A tyrosine in a surface loop of the MmcQ/YjbR family DNA-binding protein from Erysipelothrix offers a binder both an aromatic ring to lean on and a backbone to hydrogen-bond with. That protein is our target, and the binder is a 118-residue nanobody.

Target sequence: MKPEKIKQVCLQNKGTVYDFKEEWNAERALVGGKMYLMMGTNKEGDPIVTVKAEPSEGARYREMYPGIITEGYYMNKVHWISIRMDKEVDETLIETLINESYELIFKSLTKKMQTEIK

Starting nanobody: EVQLVESGGGLVQPGGSLRLSCAASGYTVSDLVNGWYRQAPGKGREFVAAIFIGGATKYADSVKGRFTISRDNSKNTVYLQMNSLRAEDTAVYYCAAEDVLSSGKIYWGQGTQVTVSS

Computed backbone of the complex, before any changes:
């Protein structure tokens, strides 16, 4: 999936702010001030997208897609996963993972903030 | 309340080394993205290094191979090891913490002076 498509998927989620953090050379998607996606590179320079997942689901995806879906490179390794964007990956799966990350972070916002966004 | 206190600055000869410390309180250093920035006289604040929640690091090109960011969770402290120092490294160095999972706010220390001079 191309980086612009990832941005467009994020922007379809209500309340998303999408920015570029020049210092990190990384793109981010946030809702209510909380990050749900970071797109950048790992230490080897491989392109990755890092998103939040339920721990059991994250573990399942890592087992199903070894070398493609890994522990979250930048974030808590129990709650976050990284997807290699230089590997063949079903675009529907990537969209699902982005949208699930959004929902997890959105549900962690205060009720007031959730109402203001929707 | 988040507070960051830098120490370890000083005067050093070109080619020398210094280790900066950033004592953090009001948060756990592994929960935020911690970084170092610097500001030379008459210039804007410049990114130096970051250490992410998961332990990944990023560096400005001008310091790669010479500077190392690290953290000690037991002391709630972030470090910047600066080797092979050059005159152009002269600046006030600031510790920063970015709360990407809660507020999106960046917290700043008051800075420590590093002077590289013969």
């Amino acid at each position: 999936m191309k980086p612009e498509k990832i941005k467009q998927v994020c922007l379809q989620n209500k309340g998303t702010v999408y920015d570029f953090k020049e210092e990190w050379n990384a793109e981010r998607a946030l809702v209510g001030g909380k990050m749900y996606l970071m797109m950048g590179t790992n230490k080897e320079g491989d392109p990755i997208v890092t998103v939040k997942a339920e721990p059991s689901e994250g573990a399942r995806y890592r087992e199903m897609y070894p070398g493609i879906i890994t522990e979250g490179y930048y974030m808590n390794k129990v709650h976050w996963i990284s997807i290699r964007m230089d590997k063949e990956v079903d675009e529907t799966l990537i969209e699902t993972l982005i949208n699930e990350s959004y929902e997890l972070i959105f549900k962690s916002l205060t009720k007031k903030m959730q109402t203001e966004i929707k | 309340e988040v507070q960051l206190v830098e120490s370890g600055g000083g005067l050093v000869q070109p080619g020398g080394s210094l280790r900066l410390s950033c004592a953090a309180s009001g948060y756990t250093v592994s929960d935020l993205v911690n970084g170092w920035y610097r500001q030379a006289p008459g210039k804007g604040r410049e990114f130096v290094a970051a250490i992410f929640i998961g332990g990944a690091t990023k560096y400005a090109d001008s310091v790669k191979g010479r500077f190392t960011i690290s953290r000690d969770n037991s002391k709630n402290t972030v470090y910047l090891q600066m080797n092979s120092l050059r005159a152009e490294d002269t600046a006030v160095y600031y510790c920063a913490a970015e709360d990407v999972l809660s507020s999106g706010k960046i917290y700043w220390g008051q800075g420590t002076q590093v002077t590289v001079s013969s």

The tyrosine is the target's Y74. At the start, the nanobody's CDR2 loop lies along it, while residues from all three CDRs gather around the target's W24. Numbering runs sequentially along each chain, without an antibody scheme.

Nothing here is measured: structures and outcomes alike are computed predictions. A script picks each candidate's mutations and applies them to the template, the best nanobody so far.

## Candidate 1: Charges across the CDRs

Does V33E+K58R+S103R improve binding, or is it a liability? It's a serious predicted liability, with no reliable binding pose. In the template, V33 and K58 rest against the target's W24, and K58 also hydrogen-bonds to its backbone. Placing a carboxylate beside that ring may be costly, but the arginines could share the blame.

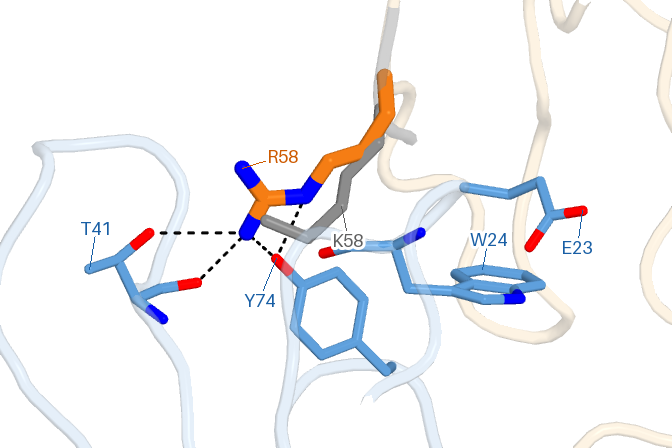
K58R near target E23, W24 and Y74, with the old side chain gray, the new one orange and target residues blue. Here and below, any dashes link polar atoms that lie close in one sampled model; some don't hold up in repeat predictions, and the text doesn't count them.

## Candidate 2: A branch at 54

Is G54I predicted to be the better binder? No, it's predicted far worse. The template's G54 makes a backbone hydrogen bond with the target's Y74, and the mutant has no convincing placement. A branched side chain may crowd the loop or disfavor the backbone shape that glycine allows.

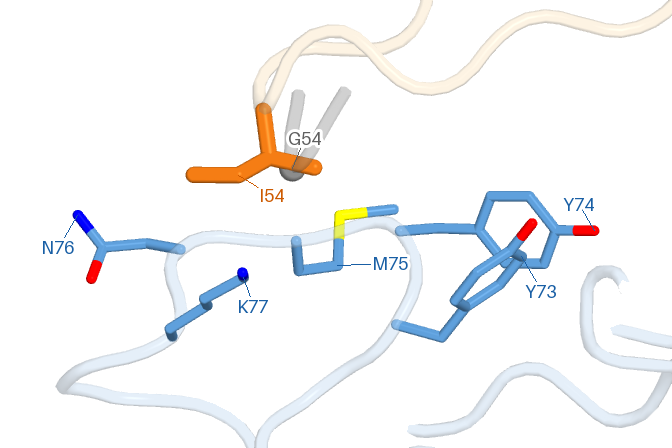
G54I beside the target loop from Y73 to K77.

## Candidate 3: Reshaping CDR2

What does F52W+I53P+A56R do to binding strength? Predicted strength falls sharply, and the pose becomes uncertain. All three original residues meet the target's Y74, with the binder's I53 bonding backbone to backbone. Proline lacks an amide hydrogen and constrains the chain, so it could disrupt that pairing, though the bulkier neighbors are suspects too.

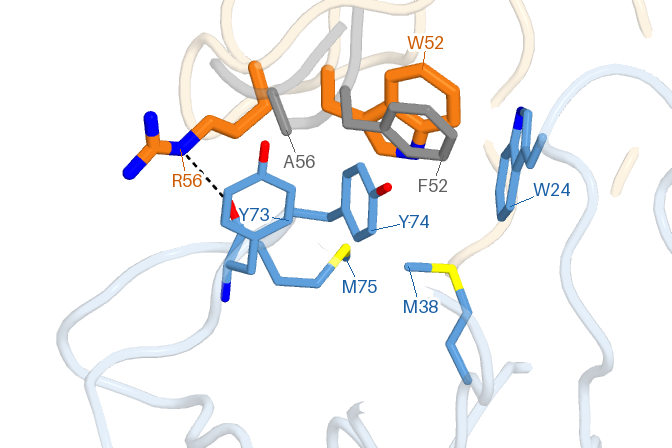
F52W and A56R with target W24, M38, Y73 and Y74.

## Candidate 4: Larger side chains

How does V33I+A50P+G54M+A56Q affect the thermodynamic favorability of binding? It goes down in the prediction, although the complex still forms. The binder's M54 lies against target Y74 and M75, and its Q56 hydrogen-bonds to the backbone of target Y73.

However, the backbone bonds from binder positions 53 and 54 to target Y74 disappear, and binder E98 ends up near the like-charged target E23. These costs seem to outweigh the added contacts.

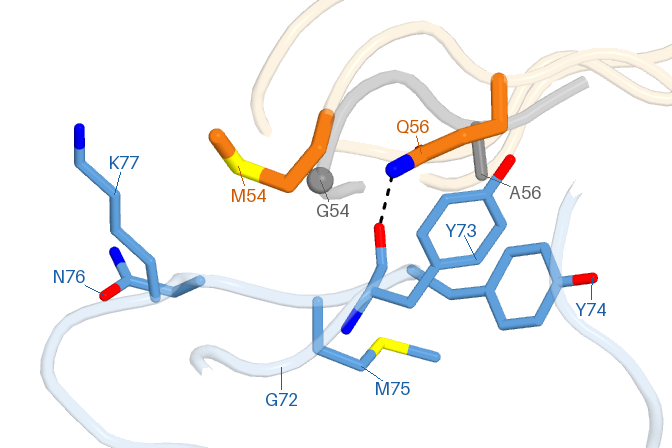
G54M and A56Q along the target loop from G72 to K77.

## Candidate 5: Fewer charges

Can I order V33I+K58L+E98Y without worrying about losing binding? No, binding is expected to drop steeply, and no dependable pose emerges. The template's E98 forms salt bridges with the target's K21 and R28. Tyrosine cannot replace that charge, which is a plausible cause, though it isn't tested alone.

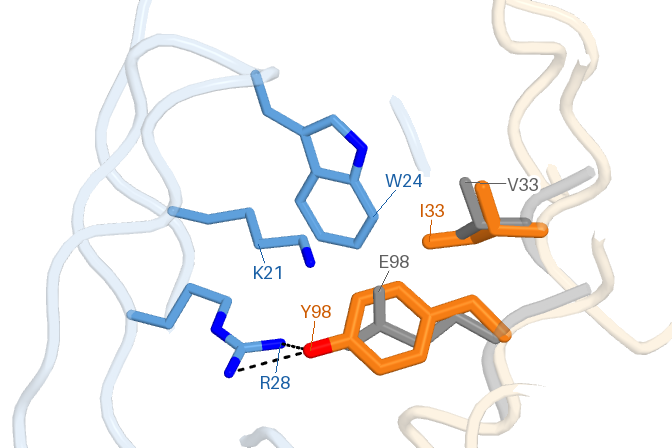
E98Y and V33I with target K21, W24 and R28.

## Candidate 6: Tyrosines and a glutamine

Does F52Y+G54Y+L101Q help or hurt? It's predicted to hurt badly, leaving the docking unresolved. The template's F52 sits among target W24, M38 and Y74, and its L101 touches target M75 and W80. Both gain polar groups here, while a large ring replaces glycine beside target Y74. Any of these could upset the fit.

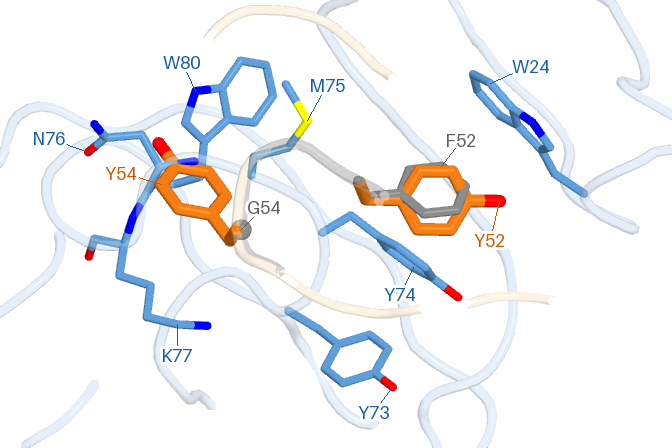
G54Y and F52Y, overlaid on the template's pose, near target W24, Y74 and M75.

## Candidate 7: Positions 53, 102 and 103

Is I53R+S102V+S103D the better binder? No, it's predicted much worse, with no trustworthy pose. The template's serines only graze the target around G33, whereas its I53 nestles against target M75. Putting a charge on that hydrophobic contact may be the trouble, but the effects can't be separated.

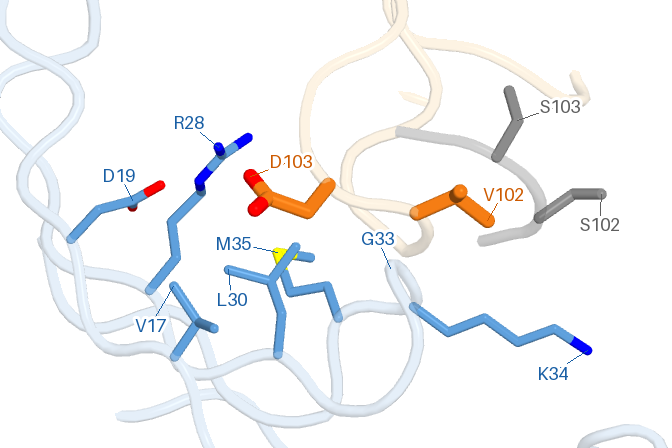
S103D and S102V, overlaid on the template's pose, near target G33, K34 and M35.

## Candidate 8: Swaps in CDR2 and CDR3

What is the impact of A50N+I53L+K58R+L101F on binding strength? Computed strength decreases greatly, and the nanobody has no clear placement. Asparagine adds bulk and polarity where alanine skims the target's W24, and phenylalanine may be too large for leucine's spot against target M75 and W80.

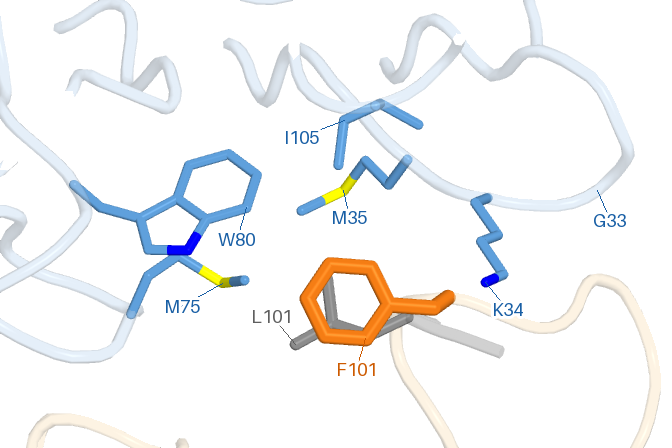
L101F with target M35, M75 and W80.

## Candidate 9: Acids in two loops

How does G54D+A56V+L101E+S102G change the favorability of binding? Predicted favorability goes up, and this becomes the template. The binder's D54 hydrogen-bonds to the backbone of target Y74 and forms a salt bridge with target K77. Binder E101 keeps leucine's contacts and adds hydrogen bonds to the target's W80 and N76 backbone, suggesting that this greasy-looking patch has polar groups to satisfy.

Binder V56 stays against target Y73 and Y74, and G102 hardly engages. Elsewhere, binder Y37 gains a hydrogen bond to target E23, while V100 trades its backbone bond with target M35 for contact with M75. The acids look useful, but the gain belongs to the whole set.

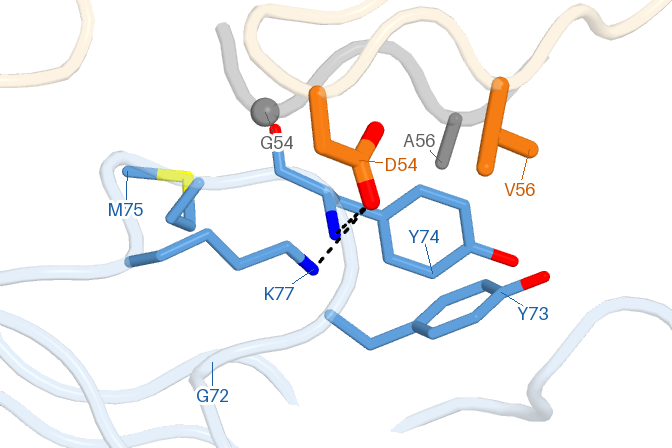
G54D and A56V with target Y73, Y74 and K77.

## Candidate 10: Less hydrophobic surface

Can I safely order V33A+F52H+I106T? No, modelled binding collapses and the pose is unreliable. The template's V33 and F52 both touch the target's W24, while its I106 merely brushes target K21. Smaller or more polar side chains probably cover the tryptophan less well.

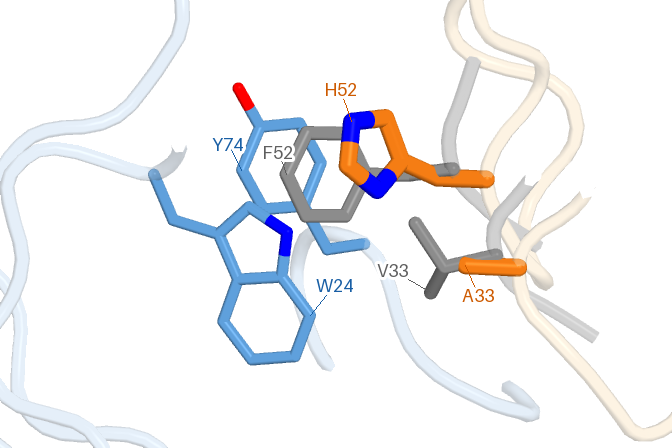
F52H and V33A with target W24 and Y74.

## Candidate 11: Aliphatic CDR2

Is F52L+I53L+K58I an improvement or a liability? It's a predicted improvement, and all three mutations carry forward. The binder's L52 and I58 each touch target W24 and Y74, as their predecessors do, and its L53 preserves the backbone bond to Y74.

The lysine's hydrogen bond is gone, as is binder E98's contact with target W24. Aliphatic side chains may fit the rings more comfortably, but the contacts alone don't explain the gain.

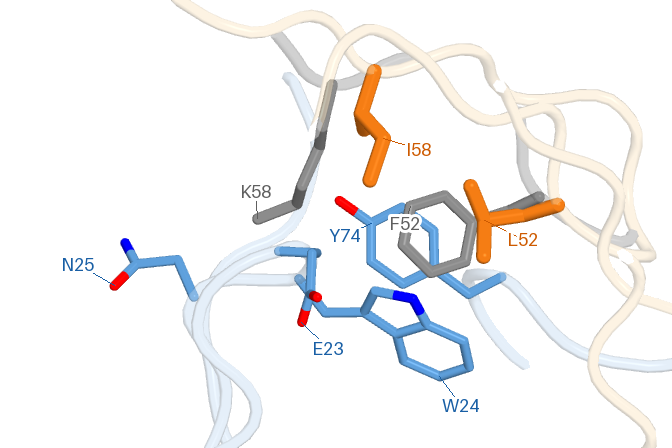
K58I and F52L with target W24 and Y74.

## Candidate 12: Glycine at 54

Is the reversion D54G predicted to bind better? No, far worse, with no credible pose. It removes the side chain that hydrogen-bonds to the backbone of target Y74, and may also loosen the loop. As a lone mutation, it shows that this template's predicted binding depends on the aspartate.

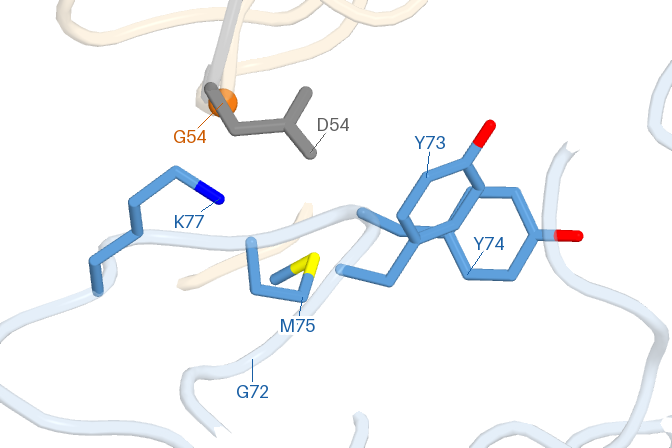
D54G beside target Y73, Y74 and K77.

## Candidate 13: Hydroxyls and a methionine

What happens to binding strength with V56S+T57S+E98M+V100T? It's predicted to plunge, and no settled complex appears. The template's V56 covers target Y73 and Y74, its V100 meets target W24 and M75, and its E98 pairs with target K21. Making those valines polar while removing the charge probably weakens several anchors together. Binder T57 has no consistent contact to lose.

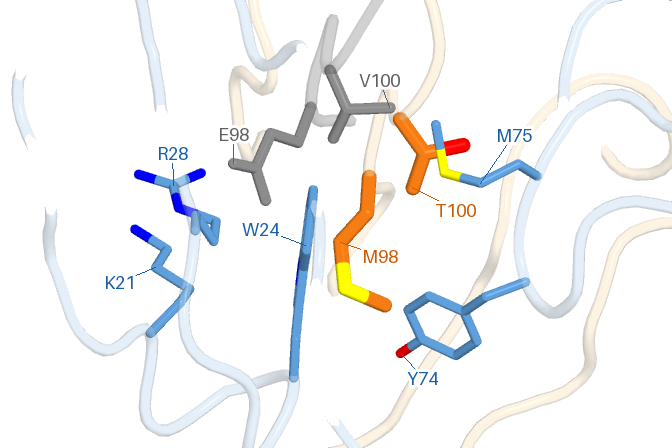
V100T and E98M with target K21, W24 and M75.

## Candidate 14: Close chemical relatives

How does D54N+V100I+E101D affect the favorability of binding? Computed favorability goes far down, leaving the pose in doubt. Asparagine removes the charge beside target Y74, and isoleucine adds bulk against target W24 and M75. Aspartate, a carbon shorter than glutamate, may not reach target N76 and W80.

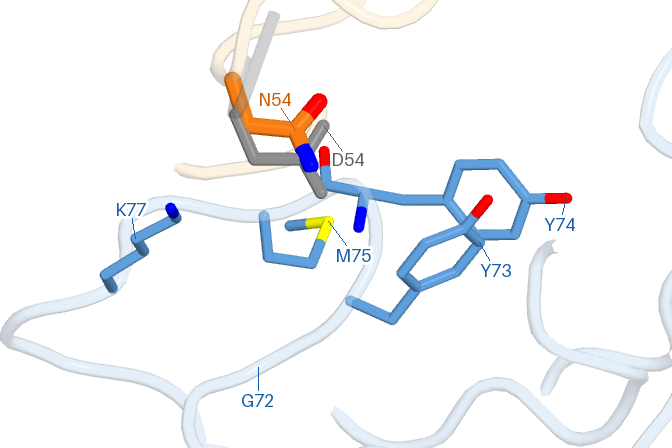
D54N beside target Y74, M75 and K77.

## Candidate 15: A ring at 103

Can I order S103Y without fear of losing binding? Yes, binding is expected to improve, and the mutation joins the template. Serine only skims the target's G33, whereas tyrosine reaches target G32, K34, L109 and M113. Covering this partly hydrophobic patch apparently outweighs losing binder V33's contact with target W24 and binder Y37's hydrogen bond to target E23.

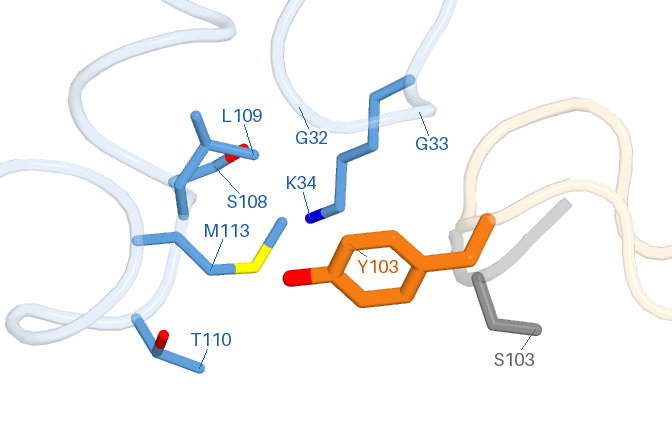
S103Y with target G32, K34, L109 and M113.

## Candidate 16: Longer side chains

Does L52M+D54E+I58Y+G102R help binding or hinder it? It's predicted to hinder it severely, with no well-defined pose. The template's L52, D54 and I58 already sit against the target's Y74, so lengthening them may overcrowd it. The new arginine could also be repelled by target K34.

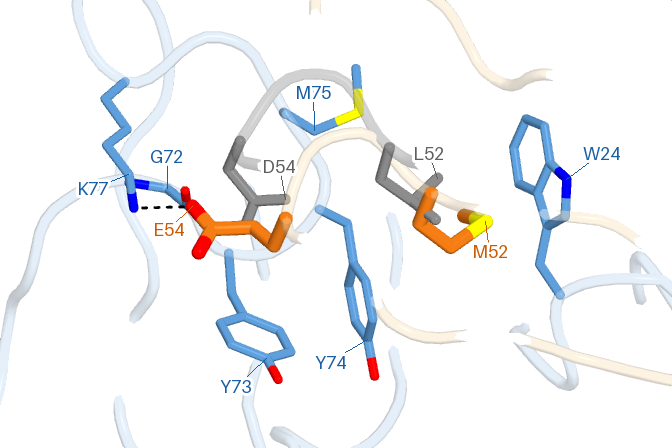
D54E and L52M with target W24, Y74 and K77.

## Candidate 17: Moving the tyrosine

Is L52T+V56I+E101Y+Y103P the better binder? No, it's predicted far worse and can't be placed reliably. It gives up the glutamate that bonds to target N76 and W80, along with the ring that covers target L109 and M113. Either loss could matter, as could the changes beside target Y74.

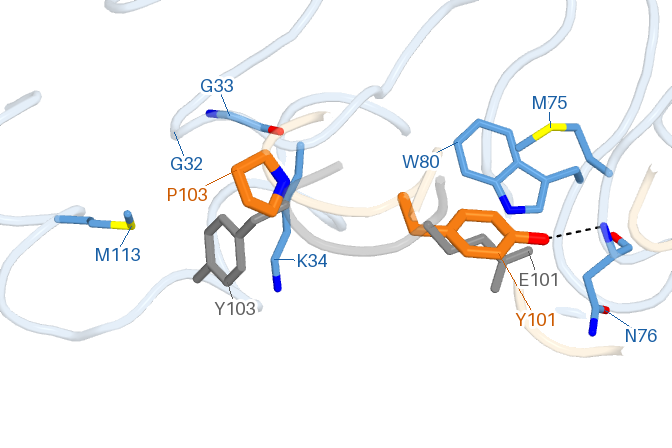
E101Y and Y103P with target K34, N76, W80 and M113.

## Candidate 18: Phenylalanine at 52

What does the reversion L52F do to binding strength? Predicted strength decreases, though the nanobody stays docked. Both residues touch target W24 and Y74. With phenylalanine, binder V33 and Y103 pick up contacts, but binder I58 leaves target Y74 and binder E101 loses its bond to target N76. The larger ring may nudge the interface out of alignment.

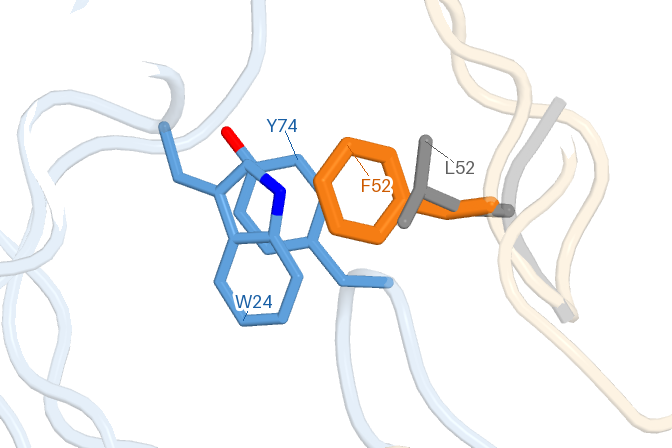
L52F with target W24 and Y74.

## Candidate 19: Alanine, leucine and glutamates

How does L52A+D54E+I58L+Y103E affect the favorability of binding? It drops a long way in the prediction, with no persuasive pose. Alanine is probably too short to span target W24 and Y74 as leucine does, and glutamate seems a poor substitute for a ring against target L109 and M113. The changes at binder positions 54 and 58 may contribute too.

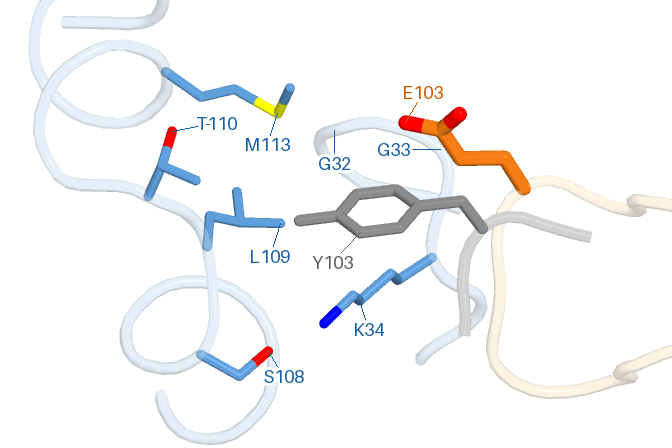
Y103E with target K34, L109 and M113.

## What this target wants

The best design is candidate 15, which carries F52L+I53L+G54D+A56V+K58I+L101E+S102G+S103Y. It has a confidently modelled interface and is predicted to bind far better than the start.

Final nanobody: EVQLVESGGGLVQPGGSLRLSCAASGYTVSDLVNGWYRQAPGKGREFVAAILLDGVTIYADSVKGRFTISRDNSKNTVYLQMNSLRAEDTAVYYCAAEDVEGYGKIYWGQGTQVTVSS

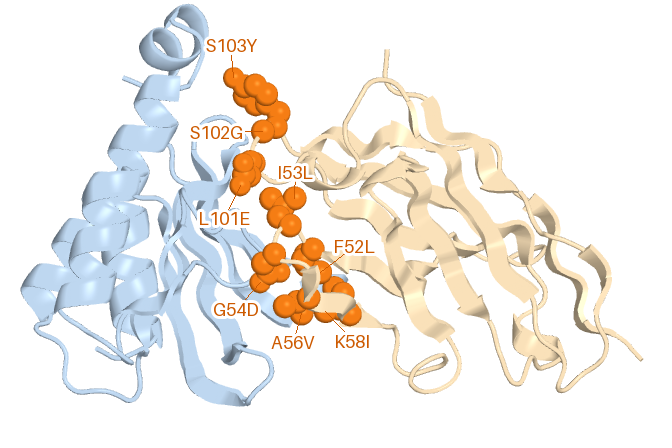
The final complex, with the target pale blue, the binder pale orange and side chains that differ from the start as orange spheres.

The predictions favor medium-sized aliphatic side chains around the target's W24, Y73, Y74 and M75, supplied by the binder's L52, L53, V56, I58 and V100. Of these, only position 52 is tested alone, and there leucine beats phenylalanine. An aromatic ring is favored at binder position 103, where tyrosine reaches target L109 and M113, while framework F47 rests on target E23.

They also favor precisely placed acids: binder D54 at the backbone of target Y74, E98 opposite target K21, and E101 at target N76 and W80. The evidence is most direct for D54, since the others change only in combination.

The changes to avoid, judging mostly from grouped mutations, are those that disturb CDR2's backbone pairing with target Y74, put bulk at binder position 54, alter the length or charge of those acids, or make the hydrophobic contacts smaller and more polar.